# Fitting a minibinder to the helical face of a DUF1476 protein

The surface covered by this binder was mostly helical: a hydrophobic patch of phenylalanine, alanine, valine and isoleucine, bordered by charged side chains and an acidic loop. It belonged to a DUF1476 domain-containing protein from Alphaproteobacteria.

Target sequence: MSSMKDREEGFERKFAFDEELRFKASARRNKALGLWAAEKLGKSGADADAYAKEVVVSDIEEAGDHDVFRKIRKDFDAAGVEQSDHQIRRTMDEMMAQAIEQIKNT

Starting minibinder sequence: SVVLAIIALVQKLLDEGIDLDEIEELFDLIDDFIENVPNAEVFKKAARMLVRELKAPVDKGIYSPEDIKEMRRLVRRIHKAMRIFHLLQ

Co-folded model of the target and the binder:
């Protein structure tokens, strides 16, 4: 039987593993999200790749997903892209789920 | 690689506390990243901004608890940026 300390250490390792999974998934999700948004903005090739890197970097802020959403919302508004806040957030959620599955299957 | 060295040094700063000699080493490593790592322009721009912001509390000469807290925030953001860059290679 594991001791109370062993169970606490198991929780801490699982929490650290889950945090690493979320970090990797967020980076993968933000790249996919950036490419999706680039397509809506009419970008292709190297321009789309550059835009996706901008989206990935916007997540450096401590506020989590808020800065990624704000960047895409701002860029869509500036370009006249008709995507609602709900549509953007739904895409973010779907791509997060996909990113998590991709990491778990590798 | 310079990116892994930055990640390791920042982890040490966050775990063991802010050390000005190590902050200066961090600046040198980030300069190396900016000068020598190719295909990283968006990340180089972010790194330049974070270093400029970090120099402000470092240059004050008198470090309140608030200054140390701000240095840690900025060092954590540098850590995140380098980890993200590394993962996307």
């Amino acid at each position: 039987m594991s001791s109370m300390k062993d169970r606490e250490e198991g929780f801490e390792r699982k929490f650290a593993f889950d945090e690493e999974l979320r970090f990797k998934a967020s980076a993968r999700r933000n790249k996919a999200l950036g490419l999706w948004a680039a397509e809506k903005l009419g970008k292709s090739g190297a321009d789309a790749d550059a835009y996706a890197k901008e989206v990935v970097v916007s997540d450096i802020e401590e506020a989590g997903d808020h800065d990624v959403f704000r960047k895409i919302r701002k860029d869509f508004d500036a370009a006249g892209v008709e995507q609602s806040d709900h549509q953007i957030r739904r895409t973010m959620d779907e791509m997060m789920a996909q990113a998590i599955e991709q990491i778990k299957n590798t | 690689s310079v990116v892994l060295a930055i990640i390791a040094l920042v982890q040490k700063l966050l775990d063991e506390g802010i050390d000005l000699d190590e902050i200066e080493e961090l600046f040198d490593l980030i300069d190396d990243f900016i000068e020598n790592v190719p295909n990283a322009e968006v990340f180089k721009k972010a790194a330049r901004m974070l270093v400029r912001e970090l120099k402000a509390p470092v240059d004050k000469g008198i470090y309140s608890p608030e200054d140390i807290k701000e240095m840690r925030r900025l060092v954590r953001r540098i850590h995140k940026a380098m980890r993200i860059f590394h993962l996307l290679q």

The 89-residue binder met this surface with its third and fourth helices, and each variant was made from the best design so far and compared with it. All structures and binding outcomes here were computed, not measured.

## Ile84 to Leu and Leu87 to Val

Changing Ile84 to Leu and Leu87 to Val, both in binder helix 4, was predicted to be strongly beneficial. Ile84 had touched only the target's Phe23, whereas leucine also reached Ala27 and Val56. The smaller Val87 kept target Phe23 but let go of Lys24, and binder Leu88 gained target Ala27. The helix probably sat better on the hydrophobic patch, although neither change could be credited alone. Both were carried forward.

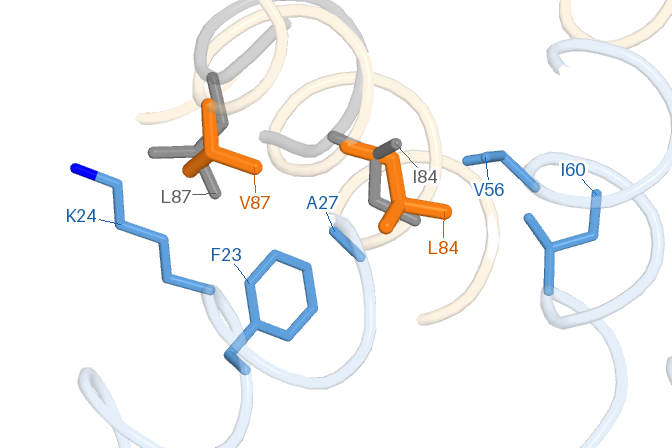
Ile84 to Leu and Leu87 to Val, with old side chains gray, new ones orange, and target residues, including Phe23, Ala27 and Val56, blue. Only one of the repeated predictions is pictured each time, with dashes for its possible hydrogen bonds; the description keeps to bonds found in a majority of the models.

## Phe43 to Tyr

In helix 3, Phe43 to Tyr was predicted to be neutral. Phenylalanine had rested against the target's Lys53 and Val57, and tyrosine kept only Val57. Other contacts came and went nearby. The added hydroxyl seemed tolerable but brought no advantage, so Phe43 stayed.

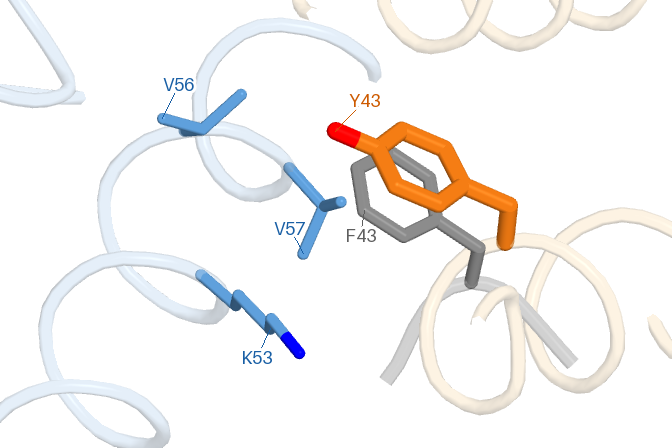
Phe43 to Tyr beside target Lys53, Val56 and Val57.

## Lys80 to Arg

The prediction for Lys80 to Arg, in helix 4, was neutral. Both side chains lay against target Phe23, Asp59 and Ile60, formed a salt bridge with Asp59 and hydrogen-bonded to its backbone. Either long, positive residue apparently served, and lysine was retained.

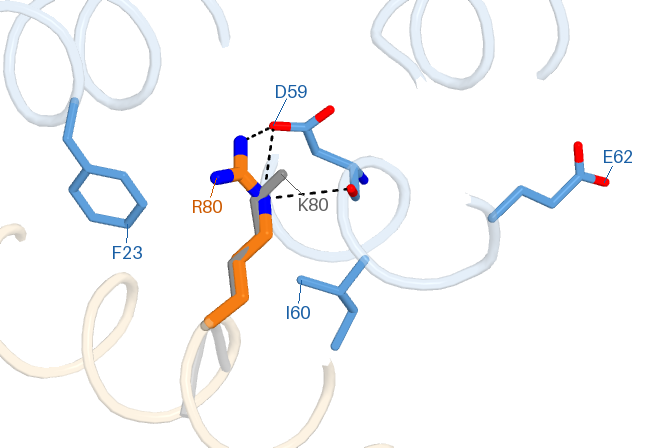
Lys80 to Arg with target Phe23, Asp59, Ile60 and Glu62.

## Phe43 to Asn

Phe43 to Asn was predicted to be strongly deleterious. The ring had contacted target Lys53 and Val57, and without it the binder could not be placed reliably on the target. A small, polar amide presumably could not replace the broad nonpolar face that phenylalanine and tyrosine share.

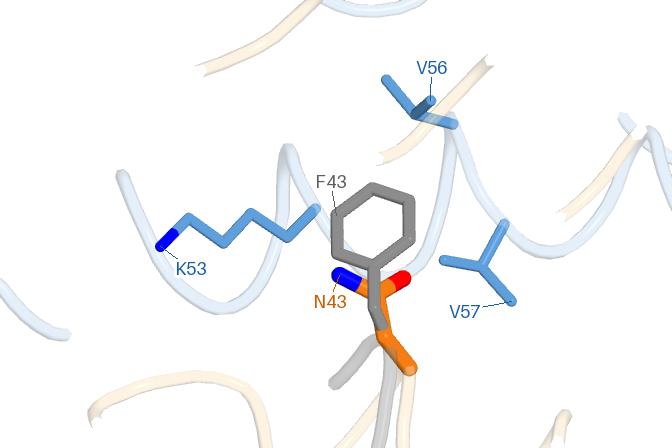
Phe43 to Asn near target Lys53, Val56 and Val57.

## Leu84 to Val

Shortening Leu84 to Val was predicted to be strongly deleterious. Valine held on to the target's Phe23 but lost Ala27 and Val56, much like the starting isoleucine. Both of those residues branch close to the backbone, which suggested that leucine's more distant fork was better shaped to span the patch.

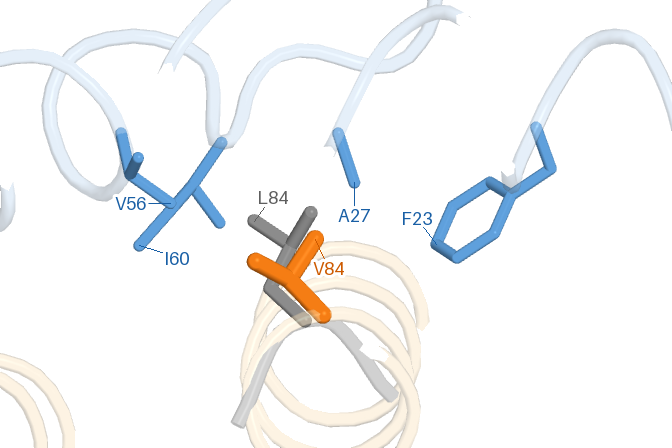
Leu84 to Val among target Phe23, Ala27, Val56 and Ile60.

## Leu88 to Tyr

Near the end of helix 4, Leu88 to Tyr was predicted to be deleterious. Leucine had touched target Ala27 and Val56; tyrosine kept Val56 but traded Ala27 for Lys31 and Lys53. Binder Leu84 also lost Ala27, so the larger ring may have held the helix away from that small target residue.

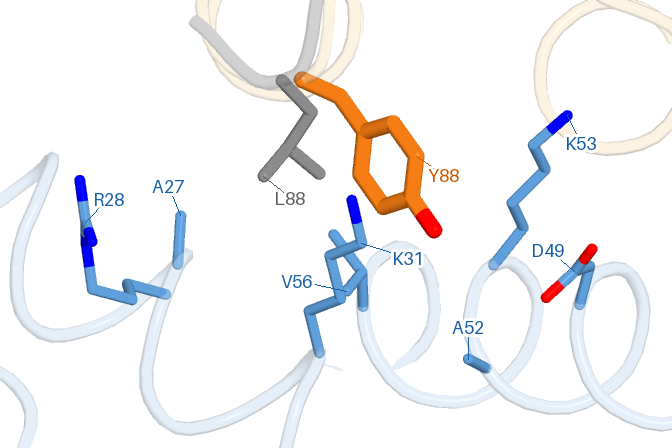
Leu88 to Tyr with target residues including Ala27, Lys31, Lys53 and Val56.

## Val42 to Leu and Leu88 to Phe

Together, Val42 to Leu and Leu88 to Phe were predicted to be strongly deleterious. In helix 3, Leu42 kept the target's Lys53 and Glu54 but lost Val57. Phe88 added target Lys31 to Ala27 and Val56, while binder Lys80 lost target Phe23. Extra bulk may have disturbed the fit, but the two effects could not be separated.

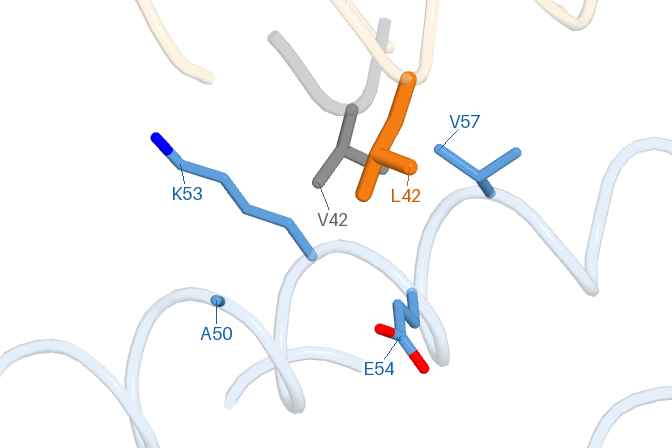
Val42 to Leu beside target Ala50, Lys53, Glu54 and Val57.

## Lys80 to Tyr

Changing Lys80 to Tyr had a strongly deleterious predicted effect. Tyrosine still lay against target Phe23, Asp59 and Ile60, and even hydrogen-bonded to Asp59, but the salt bridge and the backbone hydrogen bond were gone. Since arginine had been tolerated, a positive charge on a flexible chain looked like the important feature.

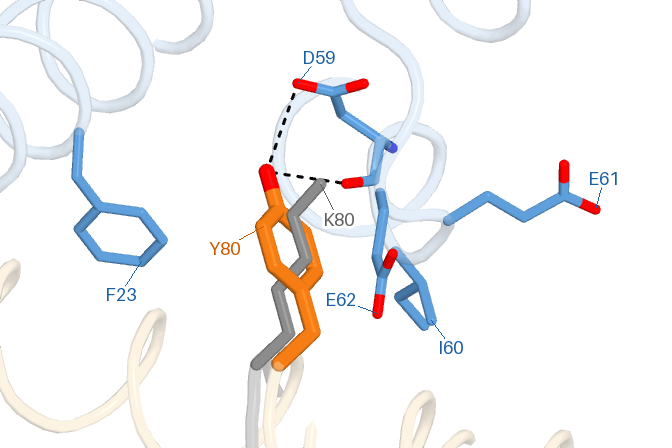
Lys80 to Tyr with target Phe23, Asp59, Ile60, Glu61 and Glu62.

## Phe43 to Tyr and Leu84 to Ile

The variant combining Phe43 to Tyr with Leu84 to Ile was predicted to be deleterious. Tyr43 gave up target Lys53 and Val57 and only grazed Val56, while Ile84 kept target Phe23 without Ala27 or Val56. Tyrosine alone had been neutral, which pointed toward position 84, though the changes may have interacted.

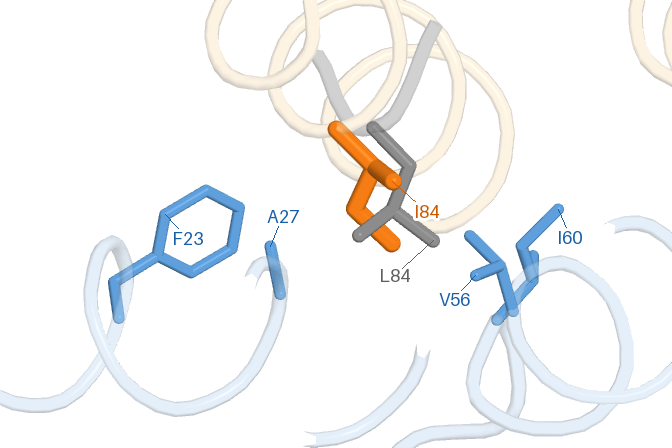
Leu84 to Ile near target Phe23, Ala27, Val56 and Ile60.

## Val42 to Ala and Leu84 to Ile

Pairing Val42 to Ala with Leu84 to Ile was predicted to be deleterious. Ala42 retained target Lys53 and Val57 but lost Glu54, and Ile84 again reached only target Phe23. A new backbone hydrogen bond between binder Asn39 and target Lys53 apparently did not offset the thinner packing. Alanine's own contribution remained unclear.

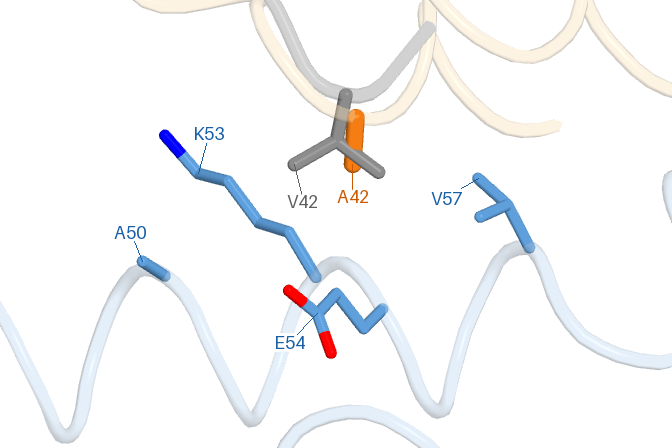
Val42 to Ala with target Ala50, Lys53, Glu54 and Val57.

## Arg77 to Ile

Earlier in helix 4, Arg77 to Ile was predicted to be deleterious. Arginine had formed a salt bridge with Glu61 in the target's loop, and isoleucine leaned on target Ile60 instead. At this acidic edge, a charge partner seemed to be worth more than another hydrophobic contact.

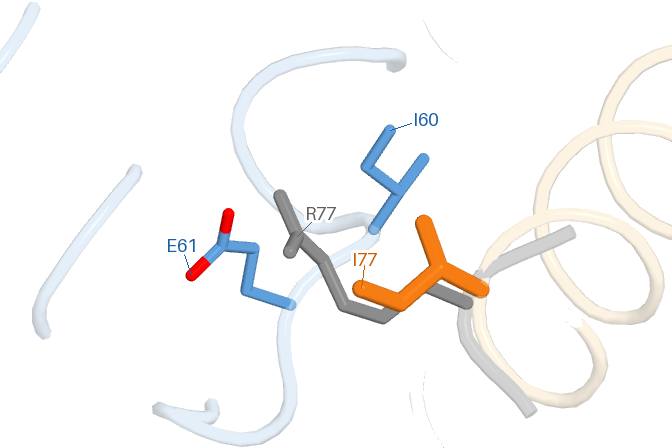
Arg77 to Ile beside target Ile60 and Glu61.

## Val10 to Ala

In helix 1, Val10 to Ala was predicted to be beneficial. Neither residue made consistent contact with the target, so the interface did not explain the result. An effect on how the binder's own helices packed was one possibility. This variant became the best design so far.

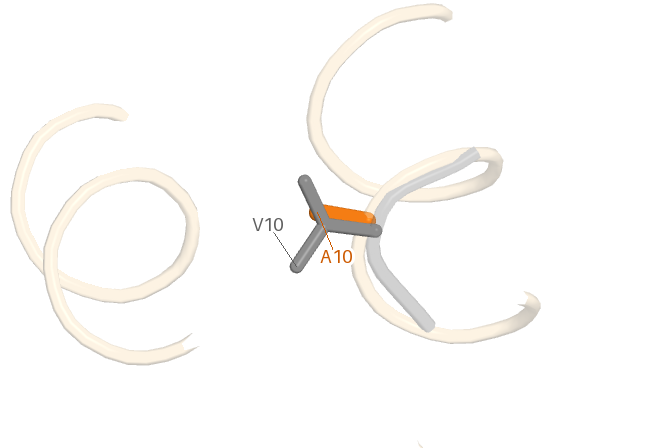
Val10 to Ala, with no target residue near enough to be drawn.

## Phe43 to Ile and Leu88 to Tyr

Phe43 to Ile, combined with Leu88 to Tyr, was predicted to be strongly deleterious. Phe43 had touched target Lys53 and Val57, and Leu88 target Ala27, Lys31 and Val56, but the variant had no dependable binding arrangement. Tyr88 had already been unfavorable alone, and losing the ring at position 43 may have compounded the problem.

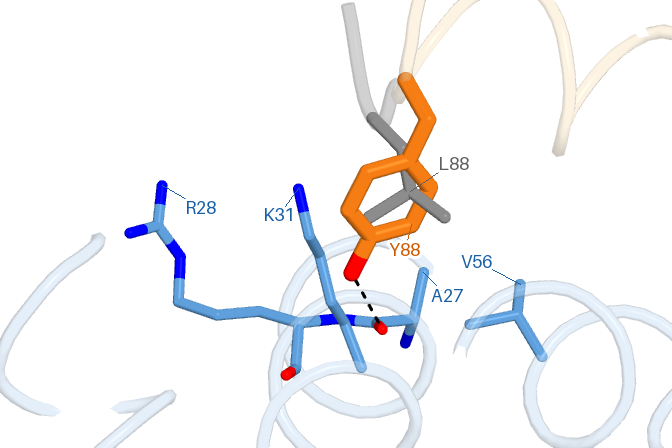
Leu88 to Tyr near target Ala27, Arg28, Lys31 and Val56.

## Val87 to Ile

Enlarging Val87 to Ile was predicted to be deleterious. Isoleucine kept the target's Phe23 and added Lys24, the same partners as the starting leucine. These contacts did not account for the decline, a reminder that touching more of the target need not improve a design.

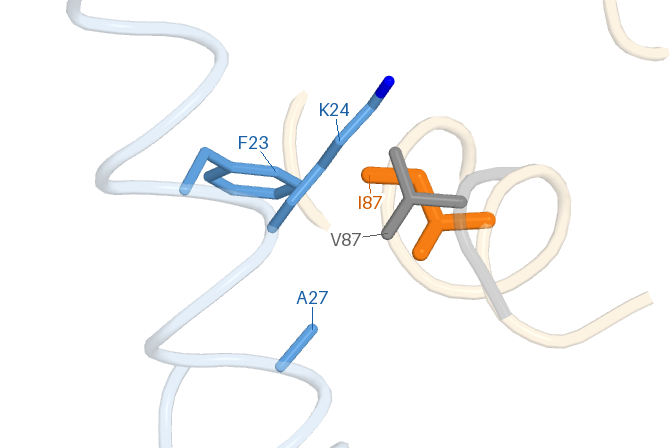
Val87 to Ile beside target Phe23, Lys24 and Ala27.

## Leu88 to Arg

For Leu88 to Arg, the predicted effect was strongly deleterious. Leucine had covered target Ala27, Lys31 and Val56, whereas arginine found no lasting partner. Binder Phe43 lost target Lys53, although binder Arg73 gained a salt bridge with target Glu62. A positive charge was probably a poor match for a nonpolar spot flanked by basic residues.

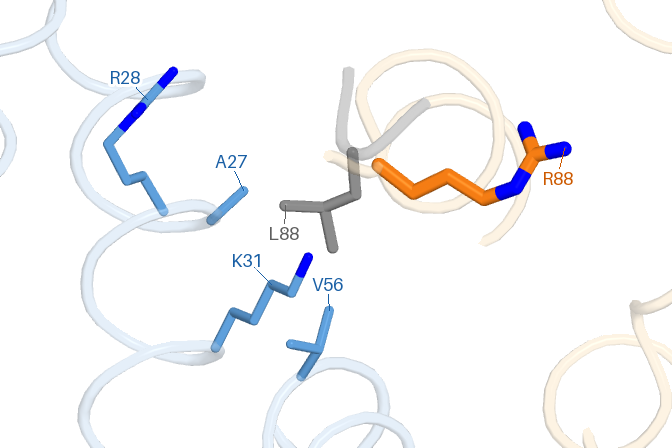
Leu88 to Arg with target Ala27, Arg28, Lys31 and Val56.

## Arg83 to Trp

Arg83 to Trp, in helix 4, was predicted to be strongly deleterious. Arginine had rested on target Phe23 while forming a salt bridge with Glu19. Tryptophan touched target Glu20 and Phe23 but offered no charge. Binder Leu84 also lost target Phe23, and binder Phe43 lost target Lys53, suggesting that the bulky ring disturbed the wider fit.

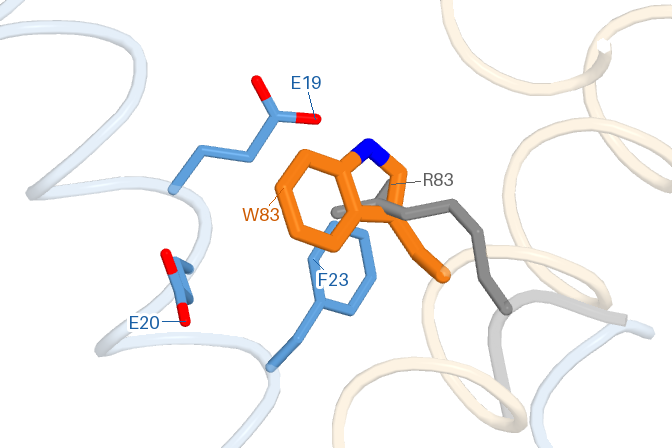
Arg83 to Trp near target Glu19, Glu20 and Phe23.

## Ala81 to Leu

Extending Ala81 to Leu, in helix 4, was predicted to be beneficial. Alanine had reached only the target's Ile60, while leucine covered Val57 as well, a contact that binder Val42 gave up. The longer side chain probably filled spare room over these hydrophobic residues, and the change was kept.

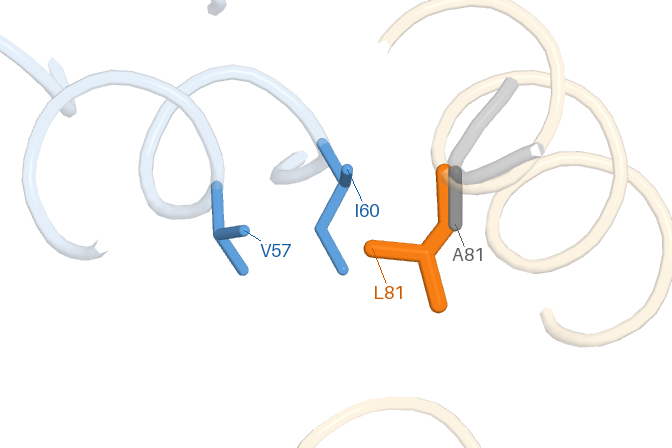
Ala81 to Leu beside target Val57 and Ile60.

## The resulting design

The best design overall combined Val10 to Ala, Ala81 to Leu, Ile84 to Leu and Leu87 to Val. It was predicted to be far better than the start, with a confidently modelled interface.

Final sequence: SVVLAIIALAQKLLDEGIDLDEIEELFDLIDDFIENVPNAEVFKKAARMLVRELKAPVDKGIYSPEDIKEMRRLVRRIHKLMRLFHVLQ

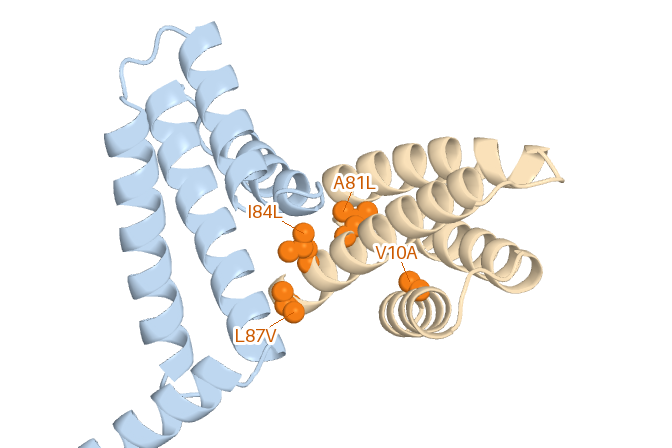
The final complex, with the target pale blue, the binder pale orange and side chains that differ from the start as orange spheres.

## What this target wants from a binder

The predictions favored leucines at binder positions 81, 84 and 88, covering the target's Phe23, Ala27, Val56, Val57 and Ile60. Beside them, they favored an aromatic ring at position 43 and valine over isoleucine at 87. Valine remained at 42, where alternatives were tried only alongside other changes, and alanine was preferred at 10, away from the interface.

Around the hydrophobic center, they favored positive side chains facing the target's acids: Arg77 for Glu61, lysine or arginine at 80 for Asp59, and Arg83 for Glu19 or Glu20.

The changes to avoid, by the same predictions, were trading those salt bridges for uncharged bulk, placing a small polar residue at 43, branching close to the backbone at 84, and putting tyrosine or arginine at 88.